Mutating a nanobody against an AbrB/MazE/SpoVT family protein

The target was an AbrB/MazE/SpoVT family DNA-binding domain-containing protein from Methanosarcinales, possibly a single domain of it.

Target sequence: MVDNEVKDFINREDRDFRVCTSCSGPVLVPLDMARAKPSDIEIKVGDNTLFVSIVMARYTRRIHKSMLDQYMWLLENGQGCELD

Starting nanobody, numbered sequentially rather than by an antibody scheme: QVQLQESGGGLVQAGGSLTLSCAVSGLISSIKVMGWFRQAPGKEREFVAAIRWSRGNTYYTDSVKGRFTISRDNAKNTVFLQMNSLKPEDTAVYYCAASRYNIGNLYRVPDEYNYWGQGTQVTVSS

Structure prediction before any mutation:
């Protein structure tokens, strides 16, 4: 399940995104920040694809707005650790 | 697997026009973006134009805006580059490329493209 705020964001950006883990928890990022992996789960959002890392899929079935909020934090403060 | 084959290159006088074609075959449903790149001798491969497969949005490098048009033929799985008002500076090998991902404004970045054609030579004489 994907929160409407996340769907709306992906549709406005009009590009593919990935949910993965960071040192501060789960985060929604564009593919240039974390490349899609063959093991990822694929969710259609309009004309775009949301990739979900298998690690994240083990812990949650809901793609929460907080993962988008974490992305906005990274944009403001810089990427300080690796994304997985 | 996706295969790309360019055609339509050749020798043309400055001010002339040329149309490049890129035939797409294989797993066509996986393609999200198509692009054209070019490489002159001794230079890096550079972005020319891109088109989003489903919606048809187009993007161009500044030096070709107003002269080049990228388009697709939905019925024939073919992407075109119409080149008008050609200049000697446009001389290069032109490559067709495809991406499996909607990559936003990274359409200009060659590493974002998963599949490449072998290229077609365009030579513009003065």
């Amino acid at each position: 399940m994907v929160d409407n705020e996340v769907k709306d964001f992906i549709n406005r950006e009009d590009r593919d995104f990935r949910v993965c883990t960071s040192c501060s928890g789960p985060v929604l990022v564009p593919l240039d920040m974390a490349r899609a992996k063959p093991s990822d789960i694929e969710i259609k959002v309009g004309d775009n694809t949301l990739f979900v890392s298998i690690v994240m899929a083990r812990y949650t079935r809901r793609i929460h707005k907080s993962m988008l909020d974490q992305y906005m934090w990274l944009l403001e403060n810089g990427q300080g650790c690796e994304l997985d | 697997q996706v295969q790309l084959q360019e055609s339509g290159g050749g020798l043309v006088q400055a001010g002339g026009s040329l149309t490049l074609s890129c035939a797409v075959s294989g797993l066509i449903s996986s393609i999200k973006v198509m692009g054209w790149f070019r490489q002159a001798p001794g230079k890096e491969r550079e972005f020319v134009a891109a088109i989003r497969w489903s919606r048809g949005n187009t993007y161009y490098t500044d030096s070709v805006k107003g002269r080049f048009t990228i388009s697709r033929d939905n019925a024939k799985n073919t992407v075109f580059l119409q080149m008008n008002s050609l200049k000697p500076e446009d001389t290069a090998v032109y490559y067709c490329a495809a991406s499996r991902y909607n990559i936003g404004n990274l359409y200009r970045v060659p590493d974002e493209y998963n599949y490449w054609g072998q290229g077609t030579q365009v030579t513009v004489s003065s």

Every structure and binding outcome described here was predicted by computer, not measured.

The first candidate carried Ser54Tyr in the nanobody's CDR2, and it underperformed the starting design in silico. Ser54 had only grazed Asp47, in a loop of the target, and with tyrosine the complex could not be modelled reliably. The large ring may have lacked room beside that loop. The starting design remained the incumbent, the best so far.

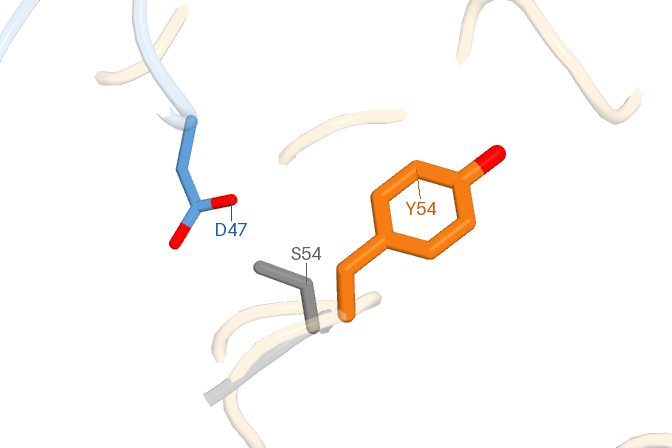
Ser54Tyr near target Asp47, with the old side chain in gray, the new one in orange and target residues in blue. Dashes in these pictures mark polar contacts in a single prediction; the text counts only contacts that most of the models share.

Arg55Thr, at the next CDR2 position, left predicted affinity about the same. The arginine had formed salt bridges with the target's Asp14 and Asp47, whereas threonine merely brushed Asp47. The contacts do not explain why this loss cost so little, although exposed salt bridges can contribute less than they appear to, because water competes for the charges. The incumbent kept Arg55.

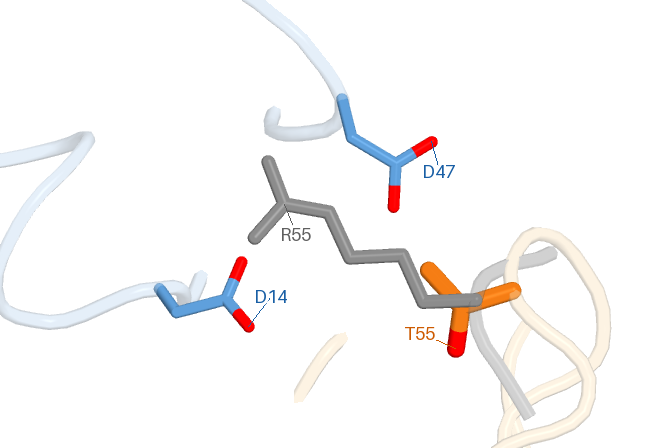
Arg55Thr with target Asp14 and Asp47.

With Arg55Tyr, predicted affinity decreased, and the mutation was dropped. Tyrosine could not form the salt bridges to the target's aspartates, and no dependable binding mode emerged. Since threonine had also lacked the charge, the bulk and rigidity of the ring were the likelier problem.

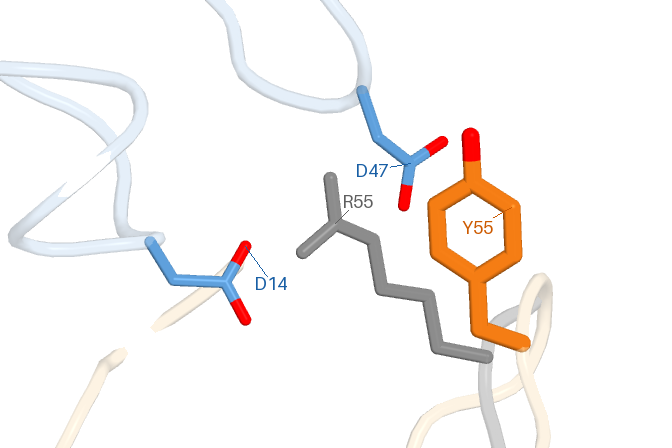
Arg55Tyr with target Asp14 and Asp47.

Ile103Tyr, in CDR3, outperformed the incumbent in silico. Isoleucine had made only glancing contact with the target's Arg15, while tyrosine rested against the target's Leu31, a natural nonpolar partner for an aromatic ring. Elsewhere, nanobody Lys32, which had started close to the like-charged target Lys44, gained a salt bridge to target Asp16 and a hydrogen bond to Thr49. Nanobody Asn102 gained a hydrogen bond to the backbone of target Asp14.

In exchange, the nanobody lost the hydrogen bonds from its Arg52 to the target's Asp14 backbone and from its Asn102 to the Asp47 backbone, along with the salt bridge from its Glu112 to target Arg35. The benefit may therefore have come from a resettled interface as well as from the ring itself. This candidate became the incumbent.

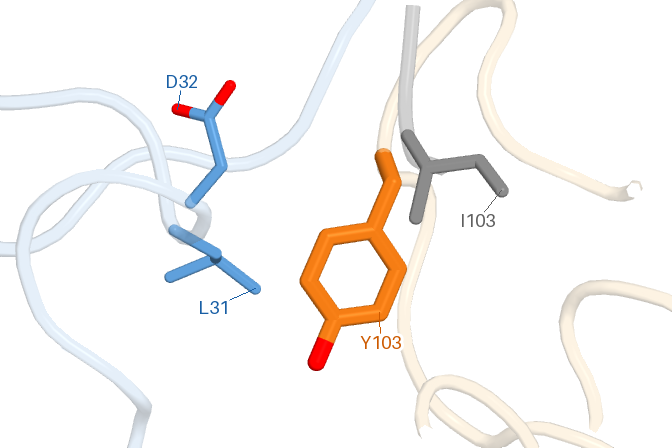
Ile103Tyr with target Leu31 and Asp32.

Lys32Gly, in the nanobody's CDR1, lowered predicted affinity sharply and was discarded. Glycine had no side chain to maintain the salt bridge with target Asp16 or the hydrogen bond with Thr49, and the model gave no trustworthy complex. The lysine probably served as an anchor, though glycine could also have loosened the loop.

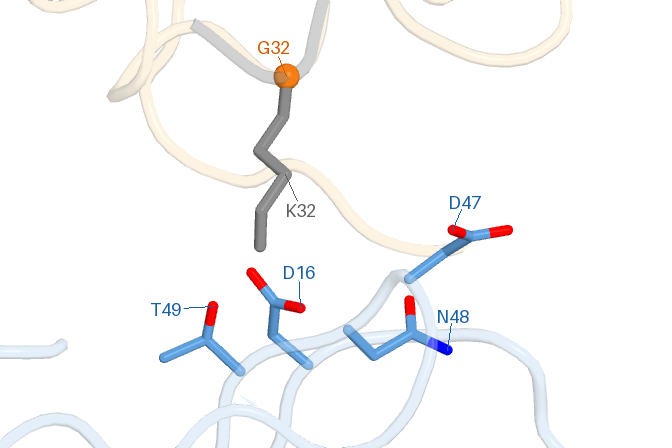
Lys32Gly laid onto the incumbent's pose, with target Asp16, Asp47, Asn48 and Thr49.

The candidate with Asn102Phe, in CDR3, underperformed by a wide margin in silico. Asn102 had lain against the target's Arg15 and hydrogen bonded to Asn48 and the backbone of Asp14, while its own backbone bonded to Asp16, including a backbone-to-backbone link. With phenylalanine, the binding geometry was uncertain. A large ring with no hydrogen-bonding groups presumably fitted poorly into this polar network, and Asn102 stayed.

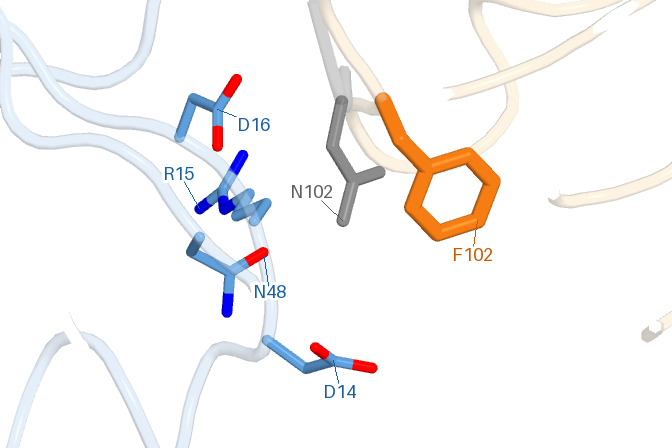
Asn102Phe laid onto the incumbent's pose, with target Asp14, Arg15, Asp16 and Asn48.

Predicted affinity fell steeply with Arg100Leu, also in CDR3. In the incumbent, Arg100 formed a salt bridge with Glu42 on a strand of the target. Leucine offered a greasy surface but neither the charge nor the reach to meet a carboxylate, which may be why no convincing complex was found. The arginine was retained.

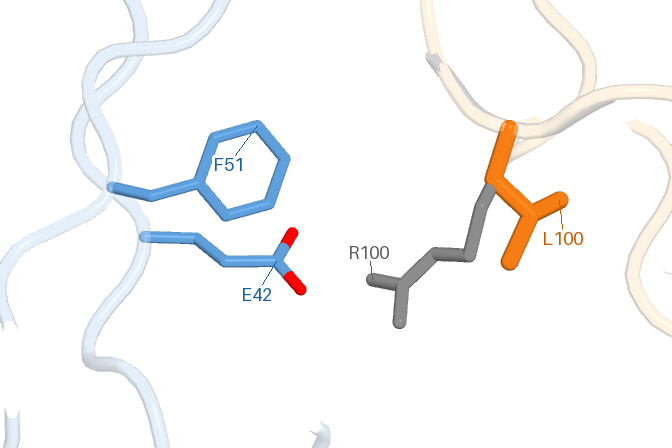
Arg100Leu laid onto the incumbent's pose, with target Glu42 and Phe51.

Tyr101His performed on a par with the incumbent in silico. This CDR3 tyrosine had covered the target's Leu31, Ala36 and Phe51, and the smaller histidine ring kept Leu31 and Phe51 but lost Ala36. New hydrogen bonds appeared from nanobody Arg55 to the backbone of target Asn11 and from nanobody Asn102 to target Asp14. Either flat ring seemed able to serve this hydrophobic patch, and Tyr101 remained.

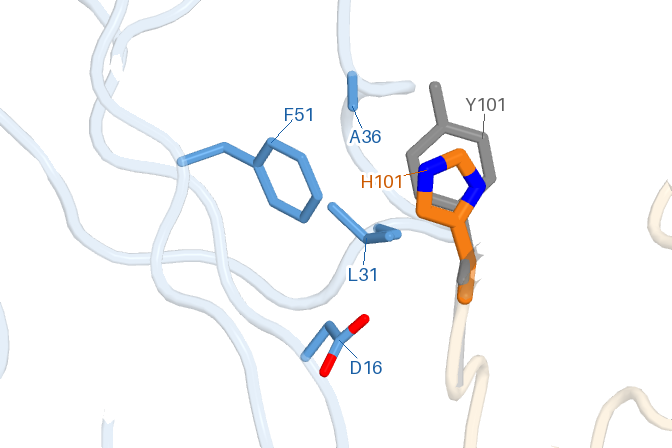
Tyr101His with target Asp16, Leu31, Ala36 and Phe51.

Tyr103His brought a large decrease in predicted affinity and was rejected. Tyrosine had leaned on the target's Leu31, but the histidine variant could not be placed on the target with confidence. A smaller, more polar ring probably covered the leucine less well. The same exchange had been tolerated at position 101, so rings touching the same target residue need not have the same requirements.

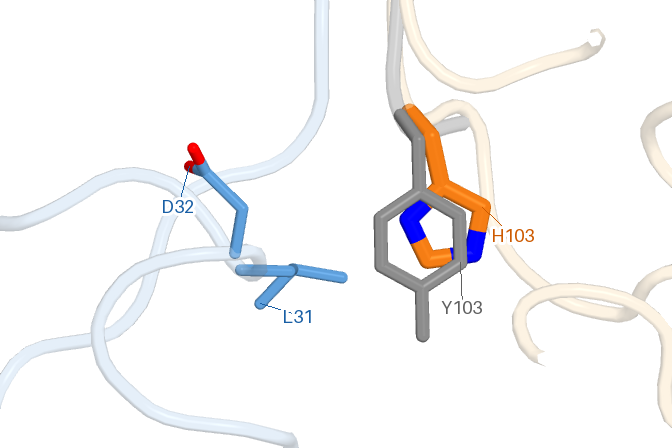
Tyr103His with target Leu31 and Asp32.

Arg100Ala fell far short of the incumbent in silico and was set aside. Alanine removed the salt bridge to target Glu42, and the predicted binding mode was unreliable. Because a small and a larger nonpolar side chain had both fared badly, the loss of arginine's long, charged side chain was a better explanation than crowding.

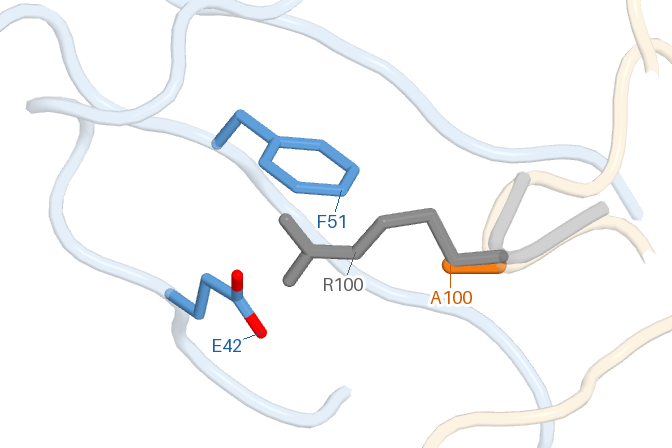
Arg100Ala laid onto the incumbent's pose, with target Glu42 and Phe51.

Predicted affinity decreased with Tyr103Asp, so the incumbent kept its tyrosine. Aspartate replaced the ring that had met target Leu31 with a short, charged group, and no well-defined complex resulted. Like histidine, it was plausibly too small and polar for that surface. The contacts do not show why it cost less than histidine.

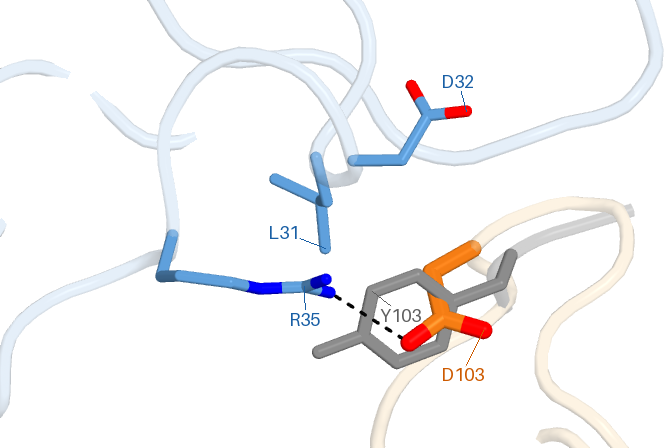
Tyr103Asp with target Leu31, Asp32 and Arg35.

Tyr107Arg, further along CDR3, increased predicted affinity and gave a new incumbent, which also carried Ile103Tyr. Neither the tyrosine nor the arginine made a persistent contact with the target, so direct interactions do not account for the gain. Longer-range attraction to an acidic surface or an effect on the shape of CDR3 was possible, but both were conjecture.

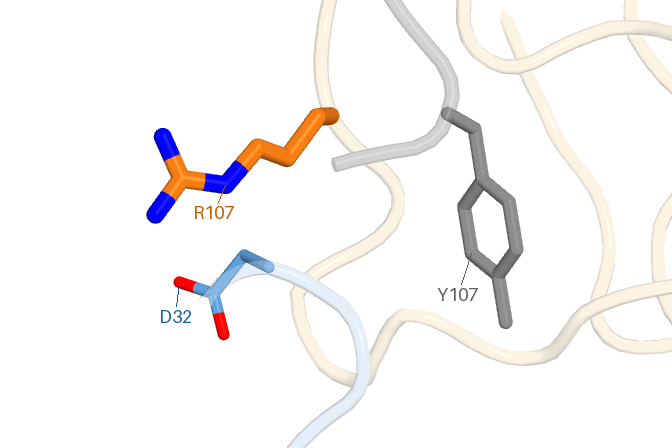
Tyr107Arg with target Asp32.

Against this incumbent, Asn102Tyr underperformed heavily in silico and was not kept. The asparagine had still been engaging the target's Asp14, Arg15, Asp16 and Asn48, and the tyrosine variant yielded no credible arrangement. Adding a hydroxyl to the ring did not rescue what phenylalanine had lost, which suggested that size and shape mattered here as well as the ability to hydrogen bond.

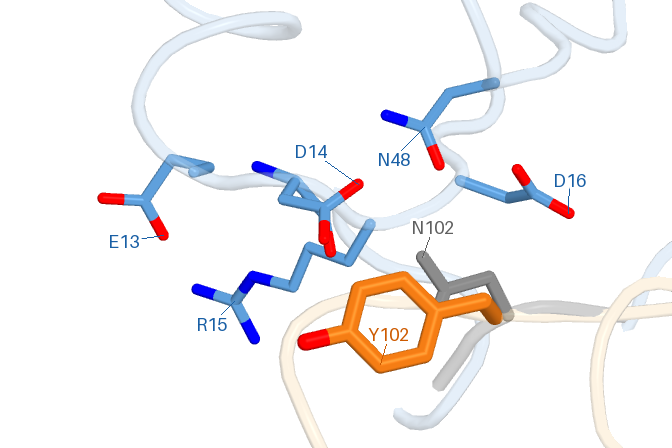
Asn102Tyr laid onto the incumbent's pose, with target Glu13, Asp14, Arg15, Asp16 and Asn48.

Arg55Ser caused a large drop in predicted affinity and was abandoned. Arg55 had lain against target Asp14 and formed salt bridges with it and Asp47. Serine made no lasting contact, and nanobody Arg52 also lost its hydrogen bond to the target's Asp47 backbone. Threonine had given up the same salt bridges at little cost, but in the starting design. The arginine may have become more important as the interface shifted, or threonine's extra methyl group may have helped; these candidates could not separate the two explanations.

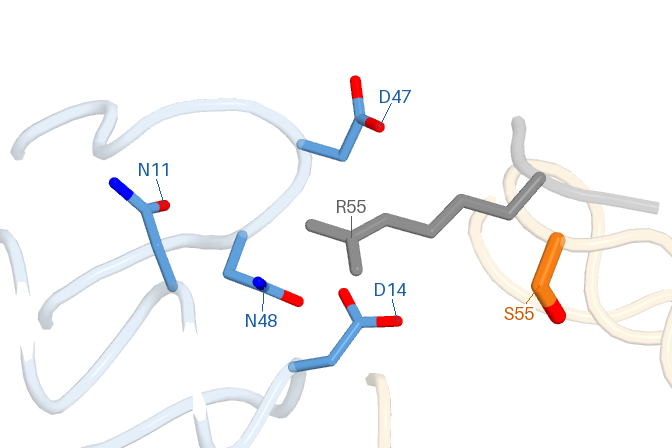
Arg55Ser with target Asn11, Asp14, Asp47 and Asn48.

The next candidate, Asn102Gln, underperformed in silico and did not replace the incumbent. Glutamine, an amide longer by one methylene, kept the contact with target Arg15 and the backbone-mediated bonds to Asp16, but lost the hydrogen bonds to Asn48 and the Asp14 backbone. In CDR2, Arg52 lost its bonds to target Asn48 and the Asp47 backbone, and Arg55 lost its salt bridge to Asp47. Nanobody Tyr103 and Gly104 picked up contacts with target Asp32, and nanobody Glu112 regained target Arg35, but these apparently did not compensate. The site seemed to favor asparagine's particular length.

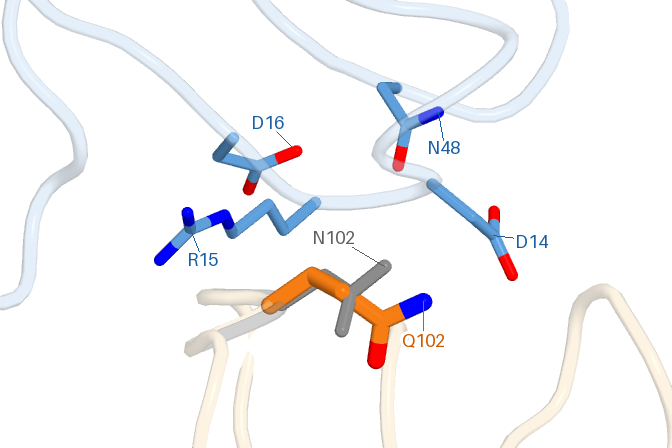
Asn102Gln with target Asp14, Arg15, Asp16 and Asn48.

With Arg55Phe, predicted affinity decreased greatly, and Arg55 again stayed. Phenylalanine could not pair with the target's Asp14 and Asp47 as arginine had, and the complex was not confidently modelled. Together with the tyrosine result, this suggested that an aromatic ring was ill suited to the space between these carboxylates.

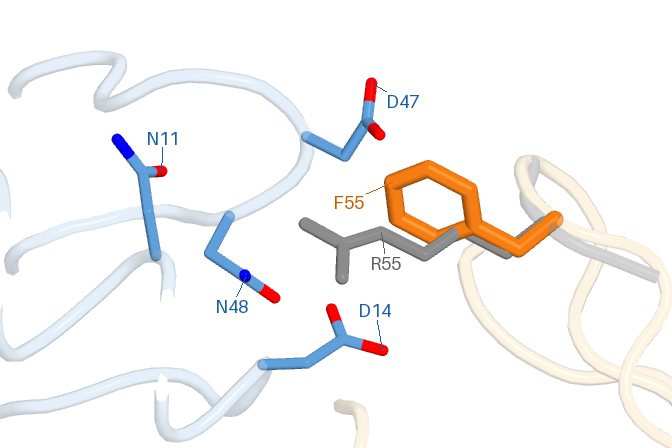
Arg55Phe laid onto the incumbent's pose, with target Asn11, Asp14, Asp47 and Asn48.

Ser54Ala outperformed the incumbent in silico and was carried forward. Serine by now sat against target Asp47, and alanine did the same, so the contacts do not explain the improvement. The hydroxyl had no evident hydrogen-bond partner on the target, and removing it may have reduced the cost of shedding water. A preference for a compact side chain would also fit the earlier result with tyrosine.

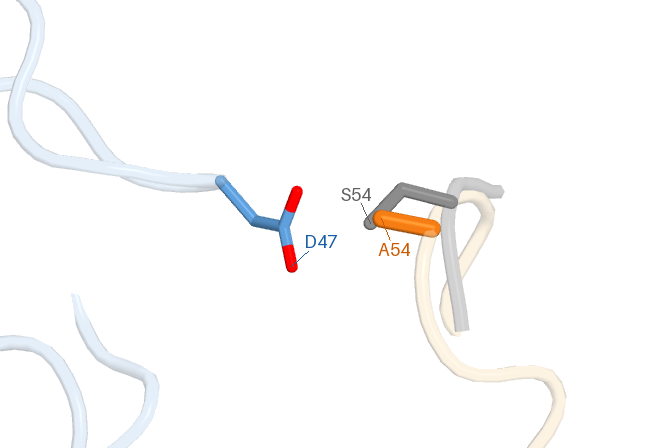
Ser54Ala with target Asp47.

The best design overall combined Ser54Ala, Ile103Tyr and Tyr107Arg. It far outperformed the starting nanobody in silico, although its predicted interface was only moderately confident.

Final sequence: QVQLQESGGGLVQAGGSLTLSCAVSGLISSIKVMGWFRQAPGKEREFVAAIRWARGNTYYTDSVKGRFTISRDNAKNTVFLQMNSLKPEDTAVYYCAASRYNYGNLRRVPDEYNYWGQGTQVTVSS

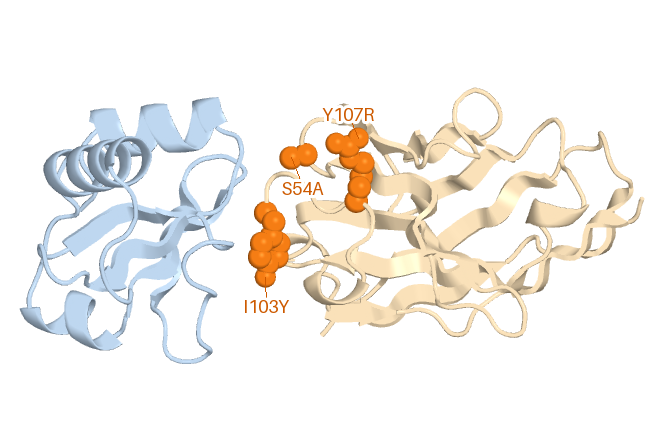
The whole final complex, with the target in pale blue, the nanobody in pale orange and the side chains that differ from the start as orange spheres.

For this target, the predictions favored positive side chains facing its acidic residues: nanobody Lys32 at target Asp16, Arg100 at Glu42, and Arg55 at Asp14 and Asp47. Nanobody Arg52, never mutated, also engaged target Asp14, Asp47 and Asn48. At position 102, they favored a short amide, asparagine, bonding to the target's Asp14 to Asp16 loop and Asn48. The target's hydrophobic patch of Leu31, Ala36 and Phe51 suited tyrosine or histidine at nanobody position 101, with tyrosine at 103 resting on Leu31. A compact alanine at 54 and an arginine at 107 were also preferred, for less certain reasons.

The predictions disfavored aromatic rings at nanobody positions 54, 55 and 102, a longer amide at 102, and smaller polar residues at 103. They also weighed against removing the charged side chains at 32 and 100, and against serine at 55, where threonine was tolerated in the starting design but never tried afterward.